# Fitting an antibody to a Spo0A domain protein

The starting design is an antibody Fv modelled against a largely helical surface of its target, a bacterial sporulation initiation factor Spo0A C-terminal domain-containing protein.

Target: MDKQTNIALRKTLDQIGASHSLKGYTYTIRAIEKCLDDRDALRCVMKEIYAKIAEENGTTASKVERNIRNLIEVTWINGNVNAINEIFGYTVSTKKGKPTNSEFIAVITDFVSLHGQEIESDSYKWRE

Starting design: VH: QVQLVQSGAEVKKPGASVKVSCKASGYTFTSLHFHWVRQAPGQGLEWMGRIFPALDITKYAPRLQDRVTMTRDTSTSTVYMELSSLRSEDTAVYYCASHNKTSFYWGQGTTVTVSS VL: DVVMTQSPLSLPVTLGQPASISCKSSQSLDKLLGFTSLNWFQQRPGQSPRRLIYQVSNRDPGVPDRFSGSGSGTDFTLKISRVEAEDVGVYYCLQIGQISSLFGQGTRLEIK

Structure prediction before any mutation:
Amino acid sequence: MDKQTNIALRKTLDQIGASHSLKGYTYTIRAIEKCLDDRDALRCVMKEIYAKIAEENGTTASKVERNIRNLIEVTWINGNVNAINEIFGYTVSTKKGKPTNSEFIAVITDFVSLHGQEIESDSYKWRE
Amino acid sequence: QVQLVQSGAEVKKPGASVKVSCKASGYTFTSLHFHWVRQAPGQGLEWMGRIFPALDITKYAPRLQDRVTMTRDTSTSTVYMELSSLRSEDTAVYYCASHNKTSFYWGQGTTVTVSS
Amino acid sequence: DVVMTQSPLSLPVTLGQPASISCKSSQSLDKLLGFTSLNWFQQRPGQSPRRLIYQVSNRDPGVPDRFSGSGSGTDFTLKISRVEAEDVGVYYCLQIGQISSLFGQGTRLEIK
């Protein structure tokens, strides 16, 4: 994943209120990097993604999965509702709760790849 | 340079379906977003939907969502748009368009004529 | 749904004079992340469209500096500082969104 896309991804996670202090933050970035790798066009197969991240970090696939799920839970409880709704297209009245790991990663990946240069541009300095 | 080459012109009867292809070259196919846009004779551009081939994510214009299907074949770097239950108002030039981070490209267009 | 409205729909302009095309949206296009995905396209007679401007004001490579874009929120403008004969065609604004995207109706620019 190039530098521009990485910046856009981190800005997006920060905007929805994802916590840097959770291991799931780094694992989510690595998962999205693997989804965007052109050699891994079909790599958004979650079991394979968890296994590779686990190998890179000296942990288990189950722990990777759990840490990503925990990041999502904390984000949905403490995060920026307006930013979440803008990116995921949810309204409180029409949705049952947080996404699955797969849905979260897919929606963020799609958003970052579609708008990545626009997110990274100088205009981001103005969002607050 | 990304190049987008579309399939040839089609003549269809009302009630039939049409499937238009768009083959991409000159860039990593799975890094591209594809849009389908149509233009009826003498009319403006109408966005039909998009596909992100890397994740097989599709989004359709609400007016068309019941009749349009967009698919991809990563092995041939090709995206497809299929429009069913054709009506005379579907007569148009159908464009695929694609963009990467820096540039936006258009196919040559595919004329679809629906005549009763 | 967001509605994109262009004005004027027909724009006759004398060669060498400025032209200005408006695009208004029914809702703000500004995103919480601080970007606005508003683009301008040109379609010359008999050709596929091409992008001129992305993210409100950035020119695509090879687009002459006589083209400029501006705006925020709901109001956007494409300007041509000095119209040339090759500028004849139809100009469209496009909002690109994750869920859906929408074109304006088009503005036909003619030399007169």

Every structure and effect here is computed, and none rests on a binding measurement. H: and L: mark heavy and light chain residues, numbered sequentially along each chain; unprefixed residues belong to the target.

H:His33 hydrogen-bonds to Ser113 and the Leu114 backbone, H:Arg50 forms a salt bridge with Asp110, and H:Phe52, H:Leu55 and H:Ile57 lie along the same helix. L:Leu33 and L:Phe35 cover Phe111 and Ile119, while L:Leu32 sits against Asn82, Ala83 and Glu86. Each step is compared with the reference, the best design so far.

## Step 1

Problem: What follows from serine in place of H:Thr28, asparagine in place of L:Asp30 and leucine in place of L:Ile99?

Solution: The set is expected to enhance affinity and becomes the reference. L:Leu99 now grazes Asn85 through Gly89, but H:Ser28 gives up threonine's hydrogen bond to Asp38. L:Asn30 removes a negative charge that brushed Glu86, possibly easing repulsion. The contacts do not clearly explain the gain.

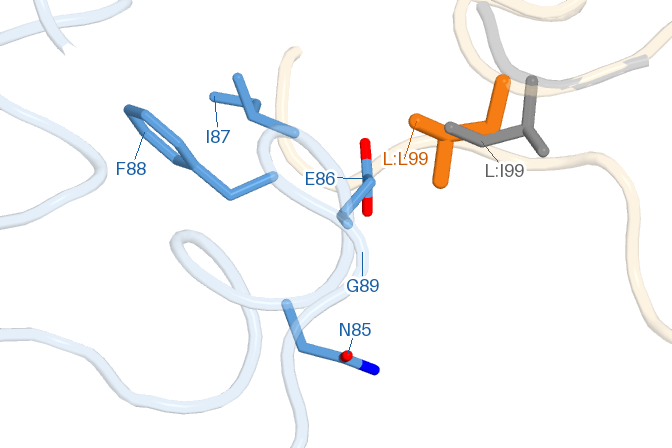
Leucine in place of L:Ile99 beside Asn85 through Gly89, with the old side chain gray, the new one orange and target residues blue. Throughout, dashed lines are the polar contacts of just the one model drawn; the discussion ignores those that don't recur across predictions.

## Step 2

Problem: What about arginine in place of H:Thr30, threonine in place of H:Phe52 and proline in place of L:Gly97?

Solution: They are expected to reduce affinity greatly and are dropped. The pose shifts, and H:Arg30 brings its positive charge close to Arg43. H:Thr52 hydrogen-bonds to Asp110 but lacks the ring's contact with Ser113, while L:Pro97 only skims His115. Repulsion and lost packing may both contribute.

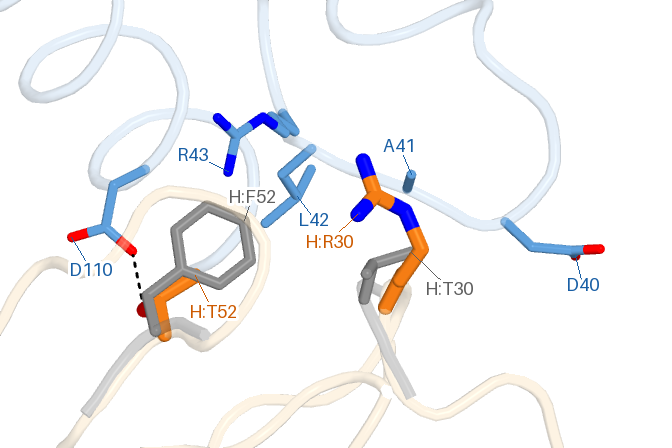
Arginine in place of H:Thr30 and threonine in place of H:Phe52 near Leu42, Arg43 and Asp110, with the old binder overlaid on the new pose.

## Step 3

Problem: How does valine in place of H:Leu55 fare?

Solution: This edit is expected to enhance affinity and joins the reference. Valine keeps Ala106 and Thr109 while trading Cys44 for Cys35. H:Phe52 now reaches Thr109 and H:Ile57 reaches Val107, suggesting that a shorter nonpolar side chain lets the loop settle against the helix.

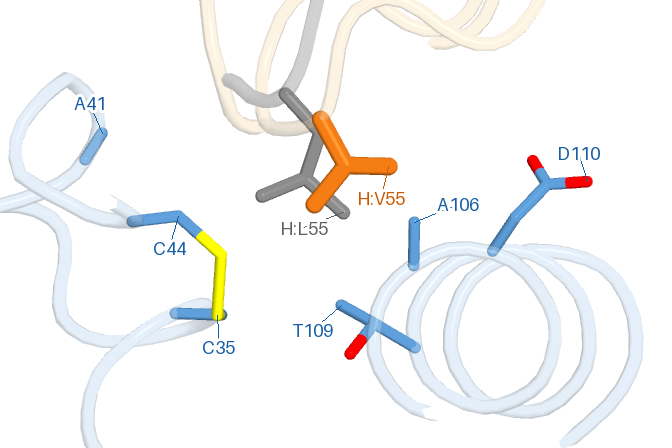
Valine in place of H:Leu55 among Cys35, Cys44, Ala106 and Thr109.

## Step 4

Problem: What does glutamine in place of H:Phe52 do?

Solution: It is expected to reduce affinity, so phenylalanine stays. The ring spans Thr109, Asp110 and Ser113, whereas glutamine meets only Asp110. A flexible polar side chain probably covers this helical face less well.

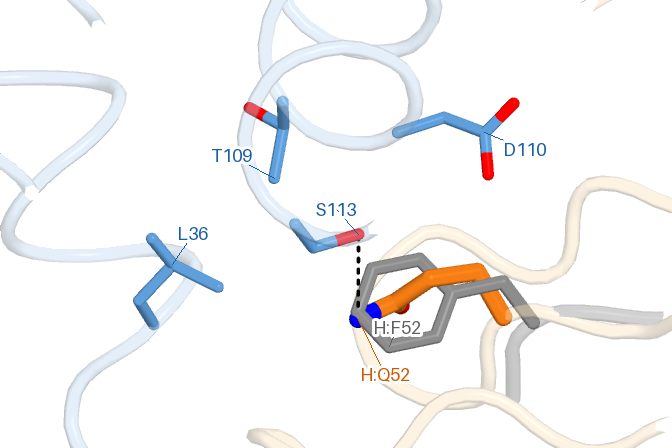
Glutamine in place of H:Phe52 beside Thr109, Asp110 and Ser113.

## Step 5

Problem: What happens with alanine in place of L:Ser37?

Solution: Predicted affinity is about the same, and the reference stands. Removing the hydroxyl removes a hydrogen bond to Glu118. That bond apparently adds little, perhaps because water can satisfy the carboxylate equally well.

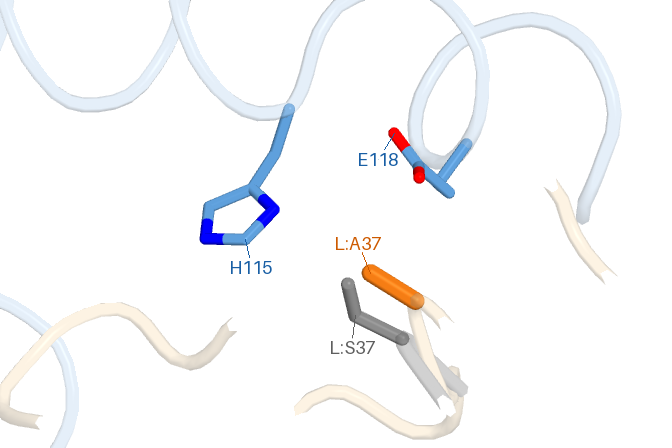
Alanine in place of L:Ser37 near His115 and Glu118.

## Step 6

Problem: And asparagine in place of H:Ser28?

Solution: Little change in affinity is expected, and serine remains. In the current reference serine already rests against Asp38. Asparagine adds a hydrogen bond to that residue's backbone, which may only repay the cost of shedding water.

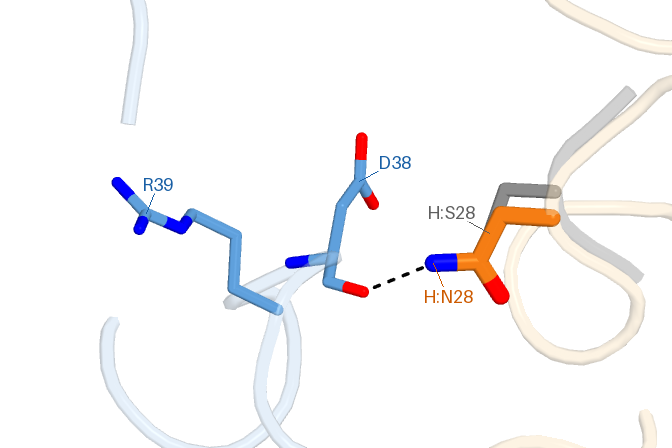
Asparagine in place of H:Ser28 beside Asp38 and Arg39.

## Step 7

Problem: What comes of arginine in place of H:His99, glycine in place of L:Asn30, tyrosine in place of L:Leu32 and isoleucine in place of L:Gly34?

Solution: Affinity is expected to stay roughly level, and none is kept. L:Tyr32 and L:Ile34 form backbone hydrogen bonds with Arg127 and Lys125 respectively, while L:Gly30 makes only glancing contact. H:Arg99 bonds to the Leu114 backbone, as H:His33 switches its bonds from Ser113 and Leu114 to Asp110. Gains and losses may cancel.

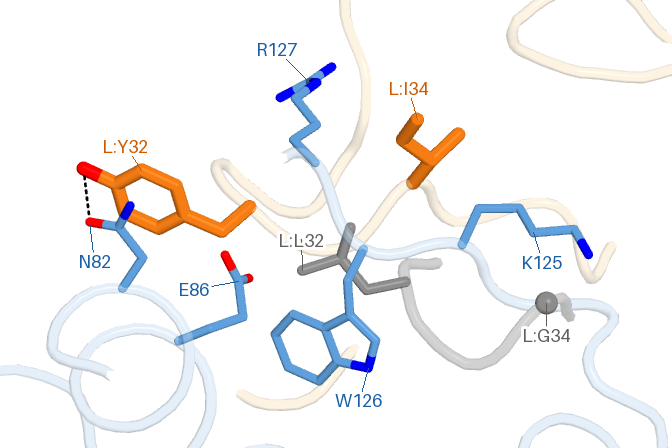
Tyrosine in place of L:Leu32 and isoleucine in place of L:Gly34 near Asn82 and Lys125 through Arg127, with the old binder overlaid on the new pose.

## Step 8

Problem: How about aspartate in place of L:Phe35, proline in place of L:Ser37 and valine in place of L:Ile96?

Solution: The combination is expected to reduce affinity sharply and is discarded. The binder shifts, and none of the edited residues holds a lasting contact. Gone are the ring's cover of Phe111, His115, Glu118 and Ile119, serine's bond to Glu118 and isoleucine's contact with Leu114. Step 5 suggests that the lost serine bond alone is not the cause.

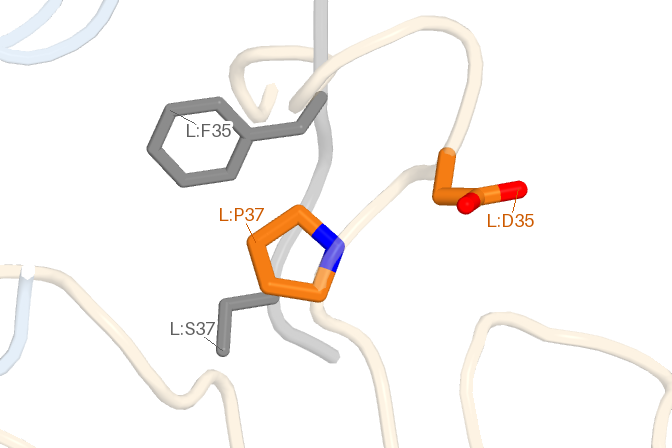
Aspartate in place of L:Phe35 and proline in place of L:Ser37, with the old binder overlaid on the new pose.

## Step 9

Problem: What is the effect of glycine in place of H:His33?

Solution: This single edit is expected to reduce affinity greatly, and histidine stays. The variant cannot be placed reliably, so its contacts are unknown. Histidine both nestles against and hydrogen-bonds to Ser113 and Leu114, so removing it plausibly removes an anchor.

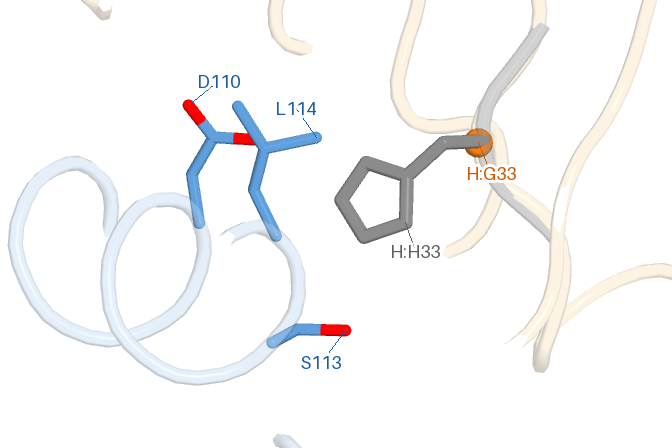
Glycine in place of H:His33, overlaid on the earlier pose near Asp110, Ser113 and Leu114.

## Step 10

Problem: What results from glutamine in place of H:His33, leucine in place of H:Phe52 and aspartate in place of both L:Lys31 and L:Leu33?

Solution: A large reduction in affinity is expected, and the reference holds. No dependable binding arrangement emerges. The edits disturb the rings at Ser113 and put negative charges where lysine met Glu86 and leucine covered Phe111 and Ile119. Any of these could matter.

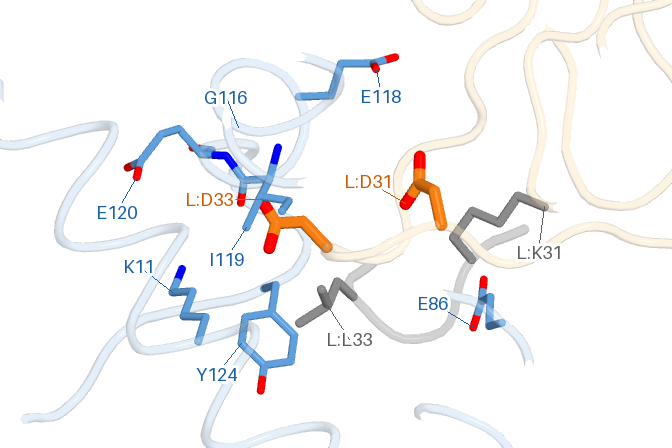
Aspartate in place of L:Lys31 and L:Leu33, overlaid on the earlier pose near Lys11, Glu86 and Ile119.

## Step 11

Problem: Where does methionine in place of L:Gln98 lead?

Solution: Predicted affinity hardly moves, so the edit is not adopted. Methionine keeps Ile87 and Phe111 and adds Asp110, but loses glutamine's hydrogen bond to the Ile87 backbone. The exchange appears even.

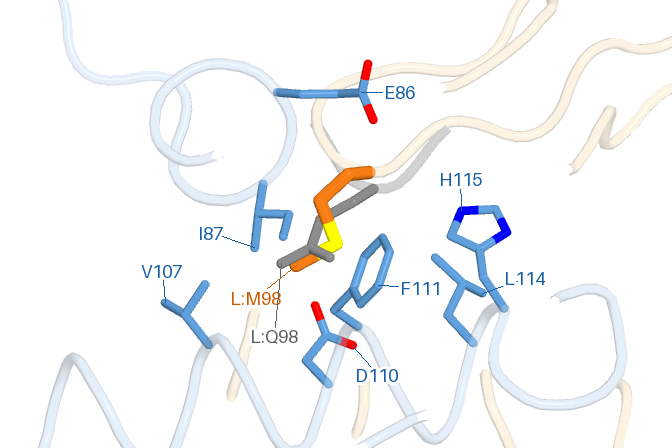
Methionine in place of L:Gln98 among Ile87, Asp110 and Phe111.

## Step 12

Problem: How does threonine in place of H:His33 compare?

Solution: It is expected to reduce affinity and is set aside. Threonine only brushes Leu114 and loses histidine's bonds to that residue and Ser113. Although polar, it seems too short for the job.

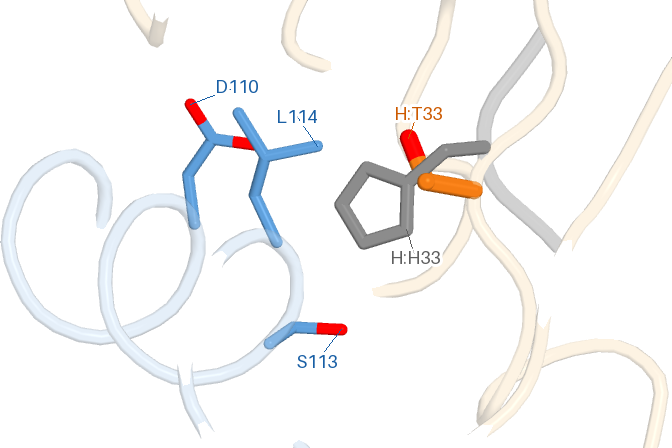
Threonine in place of H:His33 near Asp110, Ser113 and Leu114.

## Step 13

Problem: What about histidine in place of H:Ser31, methionine in place of H:Arg50, valine in place of H:Ile57 and glycine in place of H:Lys101?

Solution: Together they are expected to reduce affinity severely, leaving the reference unchanged. The variant's placement is too uncertain to read contacts. Methionine and glycine cannot make the former salt bridges to Asp110 and Asp2, a plausible cost, but serine's bond to Asp38 and isoleucine's packing are also at stake.

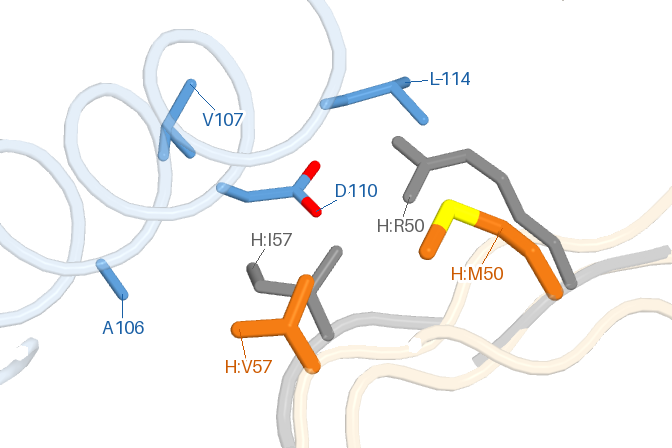
Valine in place of H:Ile57 and methionine in place of H:Arg50, overlaid on the earlier pose near Ala106, Val107, Asp110 and Leu114.

## Step 14

Problem: What follows from asparagine in place of H:Thr30, alanine in place of L:Gly34 and serine in place of L:Gln55?

Solution: Similar affinity is expected, and the set is not retained. H:Asn30 reaches Arg43, L:Ser55 adds a hydrogen bond to Glu118, and L:Ala34 stays off the target. Meanwhile L:Leu33 leaves Lys11 and Thr12, perhaps offsetting the additions.

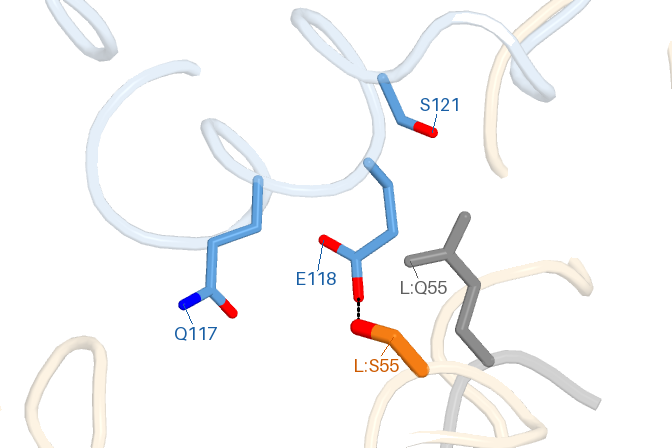
Serine in place of L:Gln55 beside Gln117, Glu118 and Ser121.

## Step 15

Problem: What happens with threonine in place of H:Ser28, serine in place of H:Phe52 and glutamine in place of L:Phe35?

Solution: These edits are expected to reduce affinity greatly and are dropped. H:Thr28 loses touch with Asp38. H:Ser52 hydrogen-bonds to Asp110, and L:Gln35 to Glu86 and Tyr124, but the packing of both rings disappears. The new polar bonds apparently cannot make up the losses.

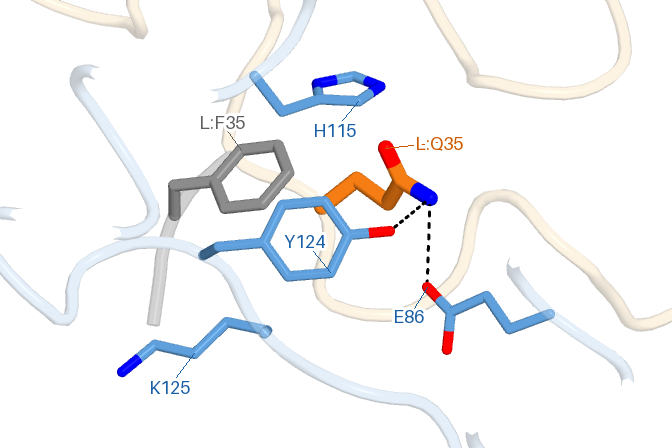
Glutamine in place of L:Phe35 near Glu86, His115 and Tyr124, with the old binder overlaid on the new pose.

## Step 16

Problem: What comes of valine in place of H:Ile57, phenylalanine in place of L:Leu32, lysine in place of L:Asn58 and proline in place of L:Gln98?

Solution: The group is expected to enhance affinity and becomes the reference. H:Val57 keeps Ala106 and Asp110 but releases Val107, and L:Phe32 keeps Asn82 and Glu86 but releases Ala83. L:Pro98 holds Phe111 and exchanges Ile87 for His115, while L:Lys58 makes no lasting contact. L:Leu33 gains Ile87 and L:Leu99 gains Phe88, so nonpolar repacking may explain the result, though no single edit can be credited.

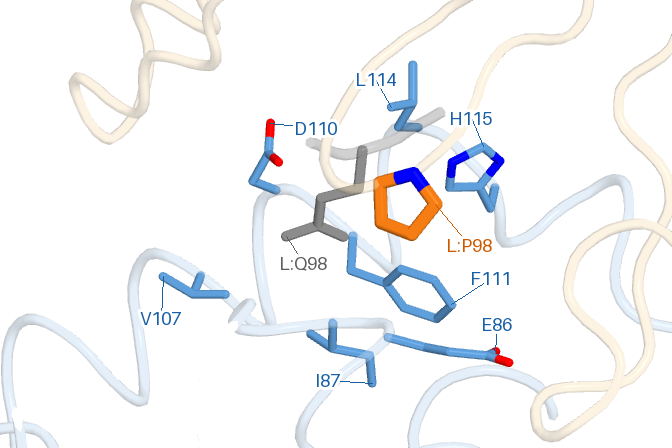
Proline in place of L:Gln98 among Ile87, Phe111 and His115.

## What the target wants

The best design comes from step 16 and is expected to enhance affinity greatly over the start. It carries H:Ser28, H:Val55, H:Val57, L:Asn30, L:Phe32, L:Lys58, L:Pro98 and L:Leu99, and its interface is predicted with confidence.

Final design: VH: QVQLVQSGAEVKKPGASVKVSCKASGYSFTSLHFHWVRQAPGQGLEWMGRIFPAVDVTKYAPRLQDRVTMTRDTSTSTVYMELSSLRSEDTAVYYCASHNKTSFYWGQGTTVTVSS VL: DVVMTQSPLSLPVTLGQPASISCKSSQSLNKFLGFTSLNWFQQRPGQSPRRLIYQVSKRDPGVPDRFSGSGSGTDFTLKISRVEAEDVGVYYCLQIGPLSSLFGQGTRLEIK

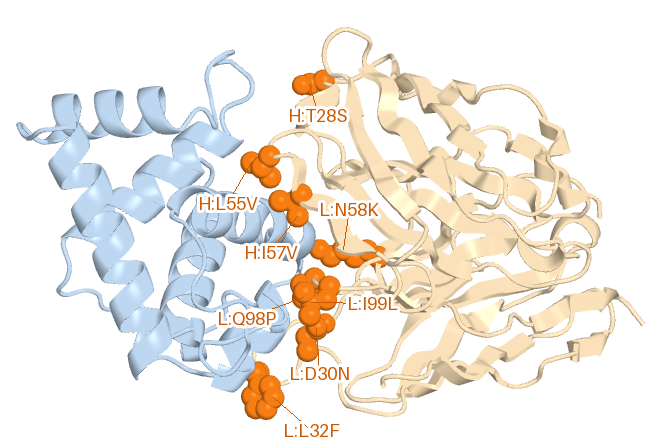
The final complex, with the target pale blue, the binder pale orange and side chains that differ from the start as orange spheres.

The predictions favor a close fit along Ala106 through Leu114. Single edits support H:His33 for hydrogen bonding and packing around Ser113, aromatic H:Phe52 across the helix, and compact, nonpolar H:Val55 beside Ala106 and Thr109. Less directly, grouped edits support keeping H:Arg50 and H:Lys101 positive opposite Asp110 and Asp2, and L:Leu33 and L:Phe35 hydrophobic around Phe111.

The predictions argue against shrinking H:His33, exchanging H:Phe52 or L:Phe35 for polar side chains and, more tentatively, placing positive charge beside Arg43. Hydrogen bonds from H:28, L:37 and L:98 come and go with little predicted effect, so they appear secondary to preserving the central packing.